# Designing an antibody Fv against a Sphingomonas BLUF domain-containing protein

The target is a BLUF domain-containing protein from an unclassified Sphingomonas: MRQLLYVSSSTPSVVIDVPRIVAQSRQNNALDGVTGLLWSDGKRFLQVLEGPADSVSATFARIRRDPRHRAIVILHDREIETRQFGSWTMAQRGAGDSGDAFDAQMRRLLDNASDSVRGSFLGLIAARA

The starting Fv, numbered sequentially along each chain, is: VH: EVQLVESGGDLVKPGGSLKLSCAASGFDFRYSWMSWVRQTPDKRLEWVATINPDEEDKYYPDSVKGRFTISRDNAKNTLYLQMSSLKSEDSAMYYCARLDLQHALALKYWGQGTLVTVSA VL: DIVMTQSPSSLTVTAGEKVTMSCTSSQSEQDDDNYDMTPTWYQQKPGQPPKVLIYWIDYRFSGVPDRFTGSGSGTDFTLTISSVQAEDLAVYYCQNIENGRFTFGGGTKLELK

Predicted complex (target, then binder):
Amino acid sequence: MRQLLYVSSSTPSVVIDVPRIVAQSRQNNALDGVTGLLWSDGKRFLQVLEGPADSVSATFARIRRDPRHRAIVILHDREIETRQFGSWTMAQRGAGDSGDAFDAQMRRLLDNASDSVRGSFLGLIAARA
Amino acid sequence: EVQLVESGGDLVKPGGSLKLSCAASGFDFRYSWMSWVRQTPDKRLEWVATINPDEEDKYYPDSVKGRFTISRDNAKNTLYLQMSSLKSEDSAMYYCARLDLQHALALKYWGQGTLVTVSA
Amino acid sequence: DIVMTQSPSSLTVTAGEKVTMSCTSSQSEQDDDNYDMTPTWYQQKPGQPPKVLIYWIDYRFSGVPDRFTGSGSGTDFTLTISSVQAEDLAVYYCQNIENGRFTFGGGTKLELK
Repeated sequence: MRQLLYVSSSTPSVVIDVPRIVAQSRQNNALDGVTGLLWSDGKRFLQVLEGPADSVSATFARIRRDPRHRAIVILHDREIETRQFGSWTMAQRGAGDSGDAFDAQMRRLLDNASDSVRGSFLGLIAARA
Repeated sequence: EVQLVESGGDLVKPGGSLKLSCAASGFDFRYSWMSWVRQTPDKRLEWVATINPDEEDKYYPDSVKGRFTISRDNAKNTLYLQMSSLKSEDSAMYYCARLDLQHALALKYWGQGTLVTVSA
Repeated sequence: DIVMTQSPSSLTVTAGEKVTMSCTSSQSEQDDDNYDMTPTWYQQKPGQPPKVLIYWIDYRFSGVPDRFTGSGSGTDFTLTISSVQAEDLAVYYCQNIENGRFTFGGGTKLELK
């Protein structure tokens, strides 16, 4: 099973409709057997994708063509034995978002993630400002 | 303030071994991706190794793979590079560097380096 | 593995002139997803470690003067200094990262007359 972790810049001119993105991505990823987590602060995306190699490849090809993602940098692309996420989820930090509630949500979503995946998300979240 | 202090560089003969250390402070070391980068006498920069926070992912170029081992002790905030089967082309200033996820994994913070000289 | 080629290897210019240097990747230009290079540019002055100048192709790092501009796409990337100043004397390196692996260009040395 393939796991892909990447960071990207969000395109400044593209309006992001979070509820619609979540609905579309959750449906597509469920059909393809892709699980993971997408984080965004409105300026950046950090995403981990996991699943069958062909499904992860197809999902990532769509991401590379998606106008919402720019300047994609892959942190790792590796084989794993077991999934670290039960479903695909998106989390977005809003400008006025409560730090404590958002942090608690992120920690729950990362509960079964490896330390490298957890550390990447928590490290990026801690570097806000 | 972020600080990275390398040590352990020395003069060694070909085939010898060295262990470099990098003491880290001023940031949460246990969540940081860390690298070793060397600069040869002709001023070329060569990446040597990268390690993730939990030591499950270690990356090396072919030129050092099998001879060098990156490791870390998160309790001591220390990064290591174990070097063996050293060759003259390994002579360089070795820098400890921290990756910055906020800036596309750029190497934002560098130490001042430790000098390794491999000479007969 | 990917090879990053920088040119020219050195430049000698007069203060106030525009300088352009290039960084080219060995990745195949026939790759359908040929937008995946996102180089970082470093400046290194004598006796100092490298410092980040530009990241994600064209974003200036904090405190970098706006005379420094990154550009490019695919496998071909450029760093431009619109009006060179004495403090810009340095070696400039491009760098790519993928899968935790770093590749540096050979550097471009900038000198003033």

Every structure and binding outcome described here is computed, not measured.

Round 1. The replacements are VH P53Q/L101V, where the proline rests on target S116 and the leucine on target L75 and S120. Predicted affinity increases, and this variant becomes the incumbent. VH Q53 keeps the S116 contact, reaches target G119 and hydrogen-bonds to S120. VH V101, though smaller than leucine, adds target V7 and L46 to its neighbours. A new polar bond and a better hydrophobic fit are both plausible causes.

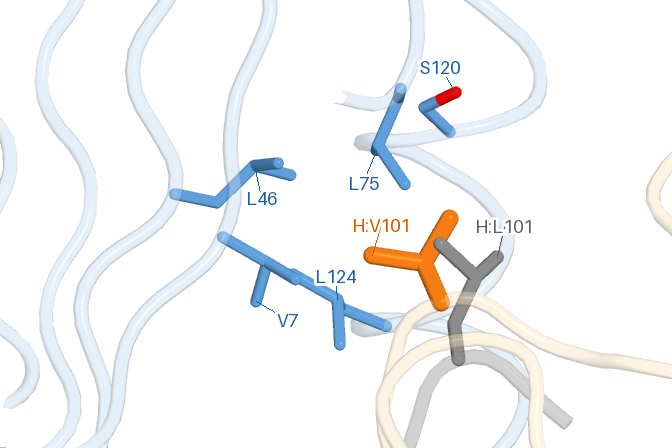
VH L101V beside target V7, L46, L75, S120 and L124, with the old side chain gray, the new one orange and target residues blue. Throughout, dashed lines are the polar contacts of just the one model drawn; the discussion ignores those that don't recur across predictions.

Round 2. VH Q53K is paired with VL T38I. The glutamine lies against target S116, G119 and S120, and the threonine against target A71 and V73. The predicted effect is negative, so the incumbent stays. VL I38 keeps the same partners, but VH K53 trades all three for target D115, and VH E56 loses a salt bridge to target R78. Losing the glutamine's hydrogen bond may contribute, though the isoleucine cannot be cleared.

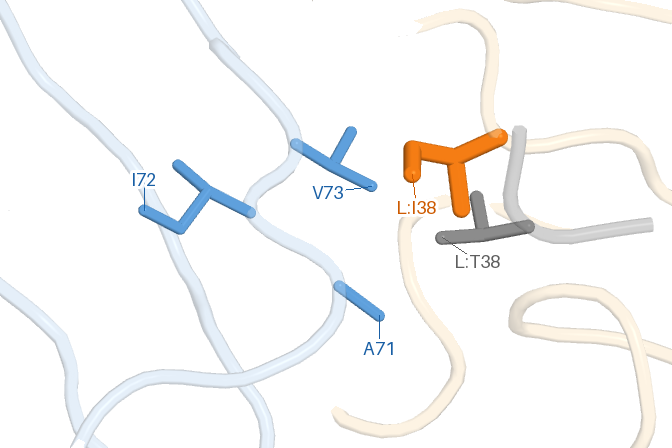
VL T38I with target A71, I72 and V73.

Round 3. VL D33N/N34G alters an aspartate that forms a salt bridge with target R64 and an asparagine that grazes it. Predicted affinity is about the same, and neither replacement is kept. Both new residues only brush R64, the glycine also skimming target F60, so the salt bridge appears to be worth little.

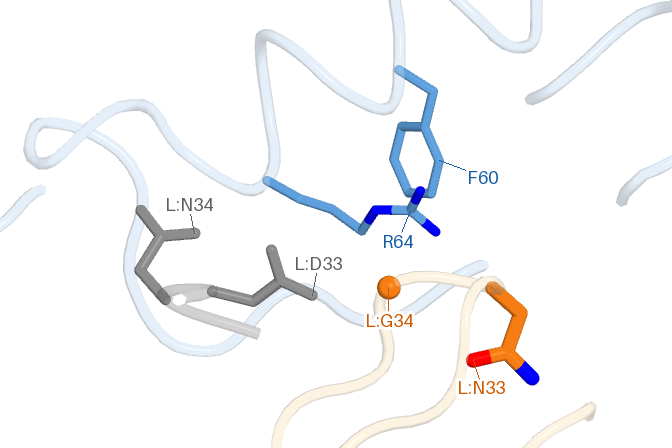
VL D33N/N34G near target F60 and R64, with the old binder laid onto the new pose.

Round 4. In VL Q30E/D33E, the glutamine has no consistent target partner, while the aspartate again starts out paired with target R64. The predicted effect is neutral, leaving the incumbent in place. Neither glutamate settles on the target. Keeping the negative charge is evidently not enough to keep the salt bridge, and its loss again seems harmless.

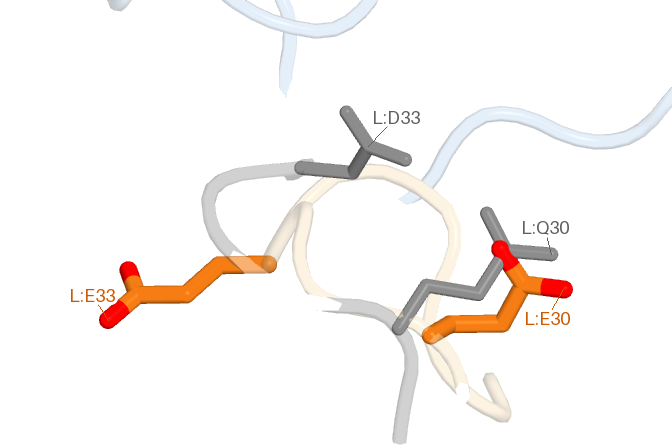
VL Q30E/D33E, with the old binder laid onto the new pose and no target residue close enough to draw.

Round 5. VH D57L comes with VL D36Y. The VH aspartate is paired with target R78, and the VL one lightly touches target I72. Predicted affinity hardly moves, and the pair is dropped. VH L57 leans on target H76, while VL Y36 finds no lasting partner. Either the new packing offsets the lost salt bridge, or that bridge contributes little.

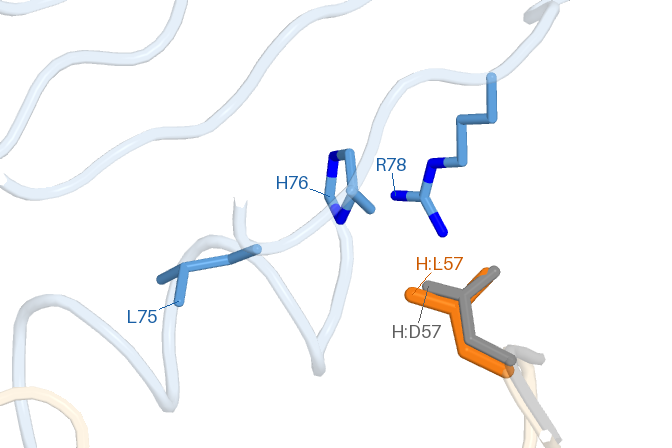
VH D57L with target L75, H76 and R78.

Round 6. VH Y31V joins VL W56D/D58L. The tyrosine lies along target helix residues G119, L122, G123 and A126. The tryptophan covers target V7, S8, S9, R44 and A71 and hydrogen-bonds to the A71 backbone, and the aspartate pairs with target R70. This variant is expected to be a far weaker binder and is discarded. It has no reliable modelled pose, so new contacts cannot be read. Removing two broad aromatic surfaces and a salt bridge together probably leaves too little to anchor the Fv.

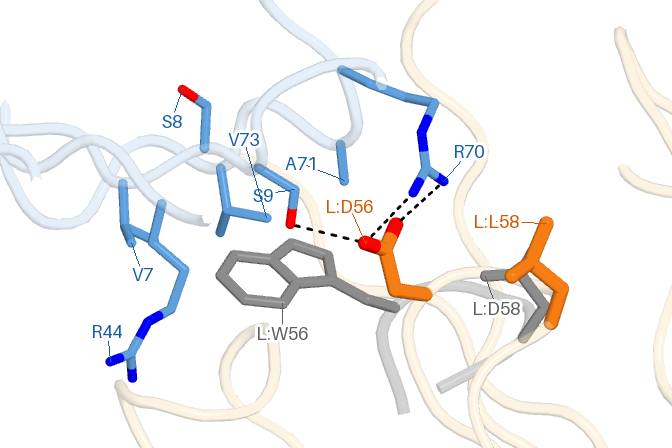
VL W56D/D58L with target V7, S8, S9, R44, R70, A71 and V73.

Round 7. The replacements are VH Q102Y and VL Y35I. The glutamine touches target L124 and makes a backbone hydrogen bond with target R44, while the tyrosine rests on target R64. Predicted affinity is higher, and both are carried forward. VH Y102 hydrogen-bonds to R44 and packs against R44, L124, A127 and R128 of the target, whereas VL I35 only skims R64. A ring suits leucine and the long arginine side chains, making VH Y102 the likelier contributor, although it is not tested alone.

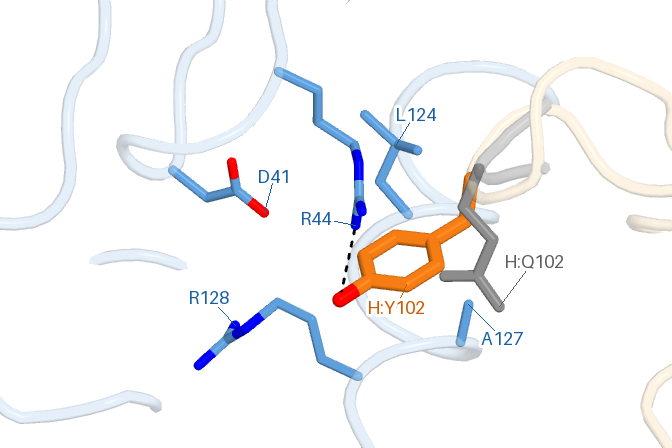
VH Q102Y with target D41, R44, L124, A127 and R128.

Round 8. VH E56N/L105Y changes a glutamate bonded to target R78 and S116 and a leucine resting on target L75. The pair is expected to reduce affinity and is set aside. VH N56 barely reaches R78. VH Y105 still meets L75, but VH V101 loses target V7 and S120. The larger ring may disturb the packing nearby, and the lost charge may also count.

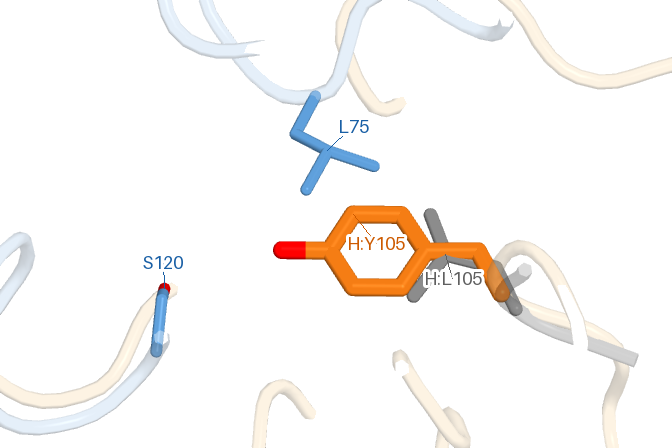
VH L105Y with target L75 and S120.

Round 9. VL D33Y/N34G replaces an aspartate that now just grazes target R64 and an asparagine with a backbone hydrogen bond to it. Predicted affinity is essentially unchanged, so the incumbent stands. VL Y33 spreads over target F60, I74 and D77, hydrogen-bonding to D77 and, through the backbone, to R64. VL G34 gives up its bond, and VL T38 leaves target V73. Gains and losses may simply cancel.

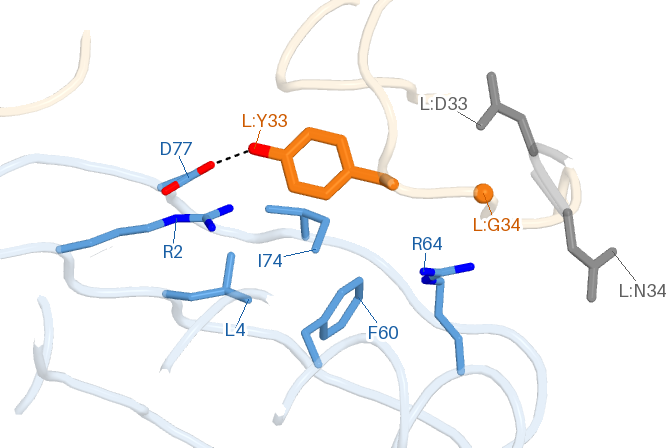
VL D33Y/N34G with target R2, L4, F60, R64, I74 and D77, the old binder laid onto the new pose.

Round 10. VH D54N/Y59K is combined with VL W56R. The aspartate hydrogen-bonds to the target S116 backbone, close to the like charge of target D115. The tyrosine brushes target L75, and the tryptophan covers the target patch from V7 to S9, with R44 and A71. Predicted affinity decreases sharply, and the incumbent stays. VH N54 loses the hydrogen bond and VH K59 has no steady partner. VL R56 bonds to S9 but abandons V7 and S8 and puts a positive charge beside R44. Repulsion and lost ring packing are likely culprits, though the VH replacements may share the blame.

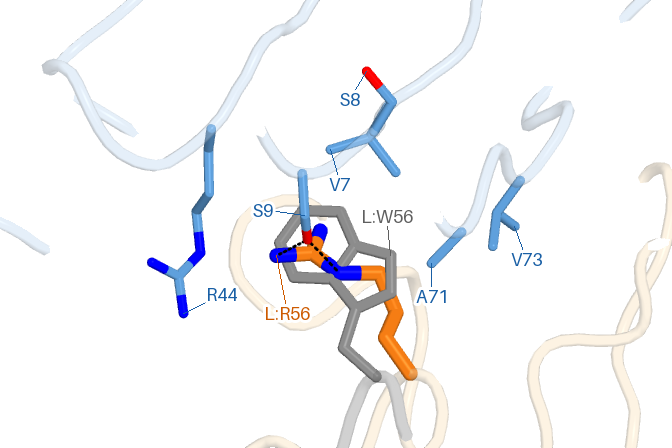
VL W56R with target V7, S8, S9, R44, A71 and V73.

Round 11. VH L107F accompanies VL D33Y. The leucine makes no consistent target contact, and the aspartate only grazes target R64. The predicted effect is positive, giving a new incumbent. VH F107 also stays off the target, while VL Y33 makes the same contacts as in round 9. The contacts do not explain the different result: keeping VL N34 may matter, or the phenylalanine may steady its loop. VH E56 loses its salt bridge to target R78 here, which argues against that bridge being essential.

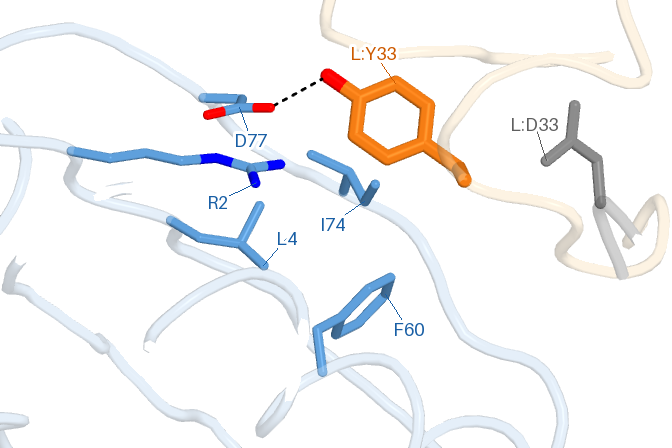
VL D33Y with target R2, L4, F60, I74 and D77, the old binder laid onto the new pose.

Round 12. VH S32Y/W33F is joined by VL I97L. The serine has no regular target partner, the tryptophan sits on target L75, and the isoleucine on target V73. The combination is expected to enhance affinity and becomes the incumbent. VH Y32 packs on target G123 and hydrogen-bonds to its backbone, VH F33 retains L75, and VL L97 eases away from V73. VH Q53 and D54 both bond to the target S116 backbone, and VH E56 regains target R78. Glycine leaves room for a ring to approach the helix closely, so the gain may come from a better grip there.

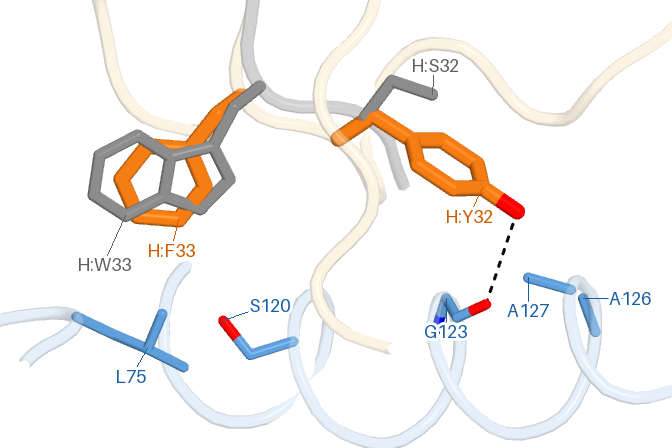
VH S32Y/W33F with target L75, S120, G123, A126 and A127.

Round 13. VH Q53N/V101G/A104G shortens three side chains. The glutamine spans target S116, G119 and S120, the valine sits among target V7, L46, L75, S120 and L124, and the alanine brushes target V7 and V73. Predicted affinity is much lower, and none is kept. VH N53 bonds to S116 but no longer reaches G119 or S120, and the glycines hardly touch the target. An emptied hydrophobic pocket, a shorter polar reach and a looser loop could all contribute.

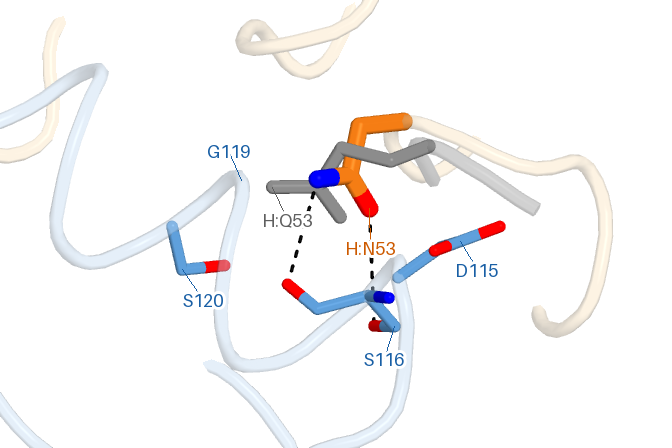
VH Q53N with target D115, S116, G119 and S120.

Round 14. VL D36L/I57L changes an aspartate with no steady target contact and an isoleucine that skims target R70. No real change in affinity is predicted, and the incumbent remains. VL L36 now grazes R70 and VL L57 touches nothing consistently, so both positions seem peripheral. VL Y33 also loses its contacts with target F60, I74 and D77, suggesting that these carry limited weight.

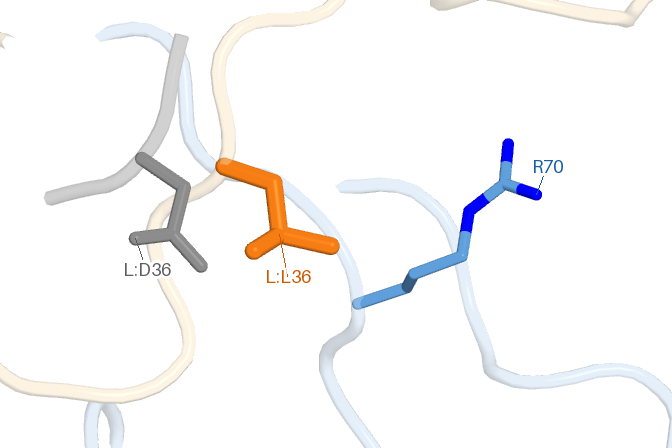
VL D36L with target R70.

Round 15. VH Q53R comes with VL Y55W/Y59S. The glutamine hydrogen-bonds to target S116 and S120, framework VL Y55 bonds to target R44, and VL Y59 both packs on and bonds to target S9. The predicted effect is strongly negative, and the variant is rejected. No dependable pose emerges. Disturbing polar contacts on the target's helix and strands at once may be responsible, but the individual costs are unknown.

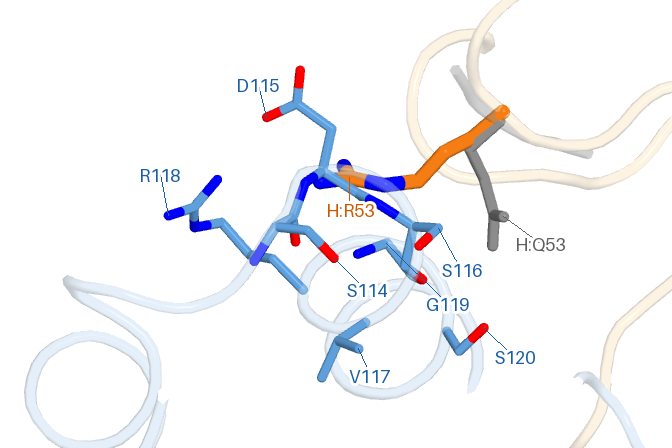
VH Q53R with target residues S114 through S120, the variant laid onto the earlier design's pose.

The best design is the incumbent from round 12, carrying VH S32Y/W33F/P53Q/L101V/Q102Y/L107F and VL D33Y/Y35I/I97L. It has a confidently modelled interface and is expected to be a far stronger binder than the start: VH: EVQLVESGGDLVKPGGSLKLSCAASGFDFRYYFMSWVRQTPDKRLEWVATINQDEEDKYYPDSVKGRFTISRDNAKNTLYLQMSSLKSEDSAMYYCARLDVYHALAFKYWGQGTLVTVSA VL: DIVMTQSPSSLTVTAGEKVTMSCTSSQSEQDDYNIDMTPTWYQQKPGQPPKVLIYWIDYRFSGVPDRFTGSGSGTDFTLTISSVQAEDLAVYYCQNLENGRFTFGGGTKLELK

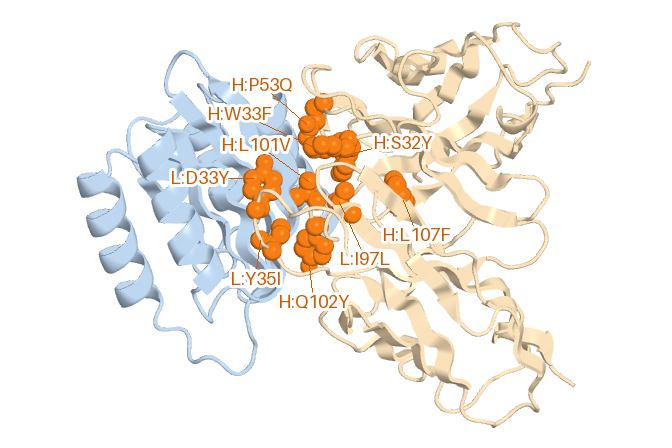
The whole final complex, target pale blue and binder pale orange, with side chains that differ from the start as orange spheres.

Bearing in mind that replacements always come in groups, the predictions favor a hydrophobic centre surrounded by aromatic rings and hydrogen bonds. A compact aliphatic side chain at VH 101 fits among target V7, L46, L75 and L124, with VH F33 and L105 also covering L75. Along the target helix from S116 to R128, they favor tyrosines at VH 31, 32 and 102 and a neutral glutamine at VH 53, long enough to reach S120. On the target strands, they favor VL W56 over V7 to S9, R44 and A71, flanked by VL Y55, D58 and Y59.

The edges look more forgiving. VL Y33 and I35 cover target F60 and R64 in the final model, but the VL 33 salt bridge to target R64 and the VH 57 bridge to target R78 can go without a net predicted cost. The changes to avoid are those found in variants with lower predicted affinity, chiefly a charge in place of VL W56, glycine at VH 101, lysine, arginine or asparagine at VH 53, and small side chains in place of VH Y31 or VL Y59.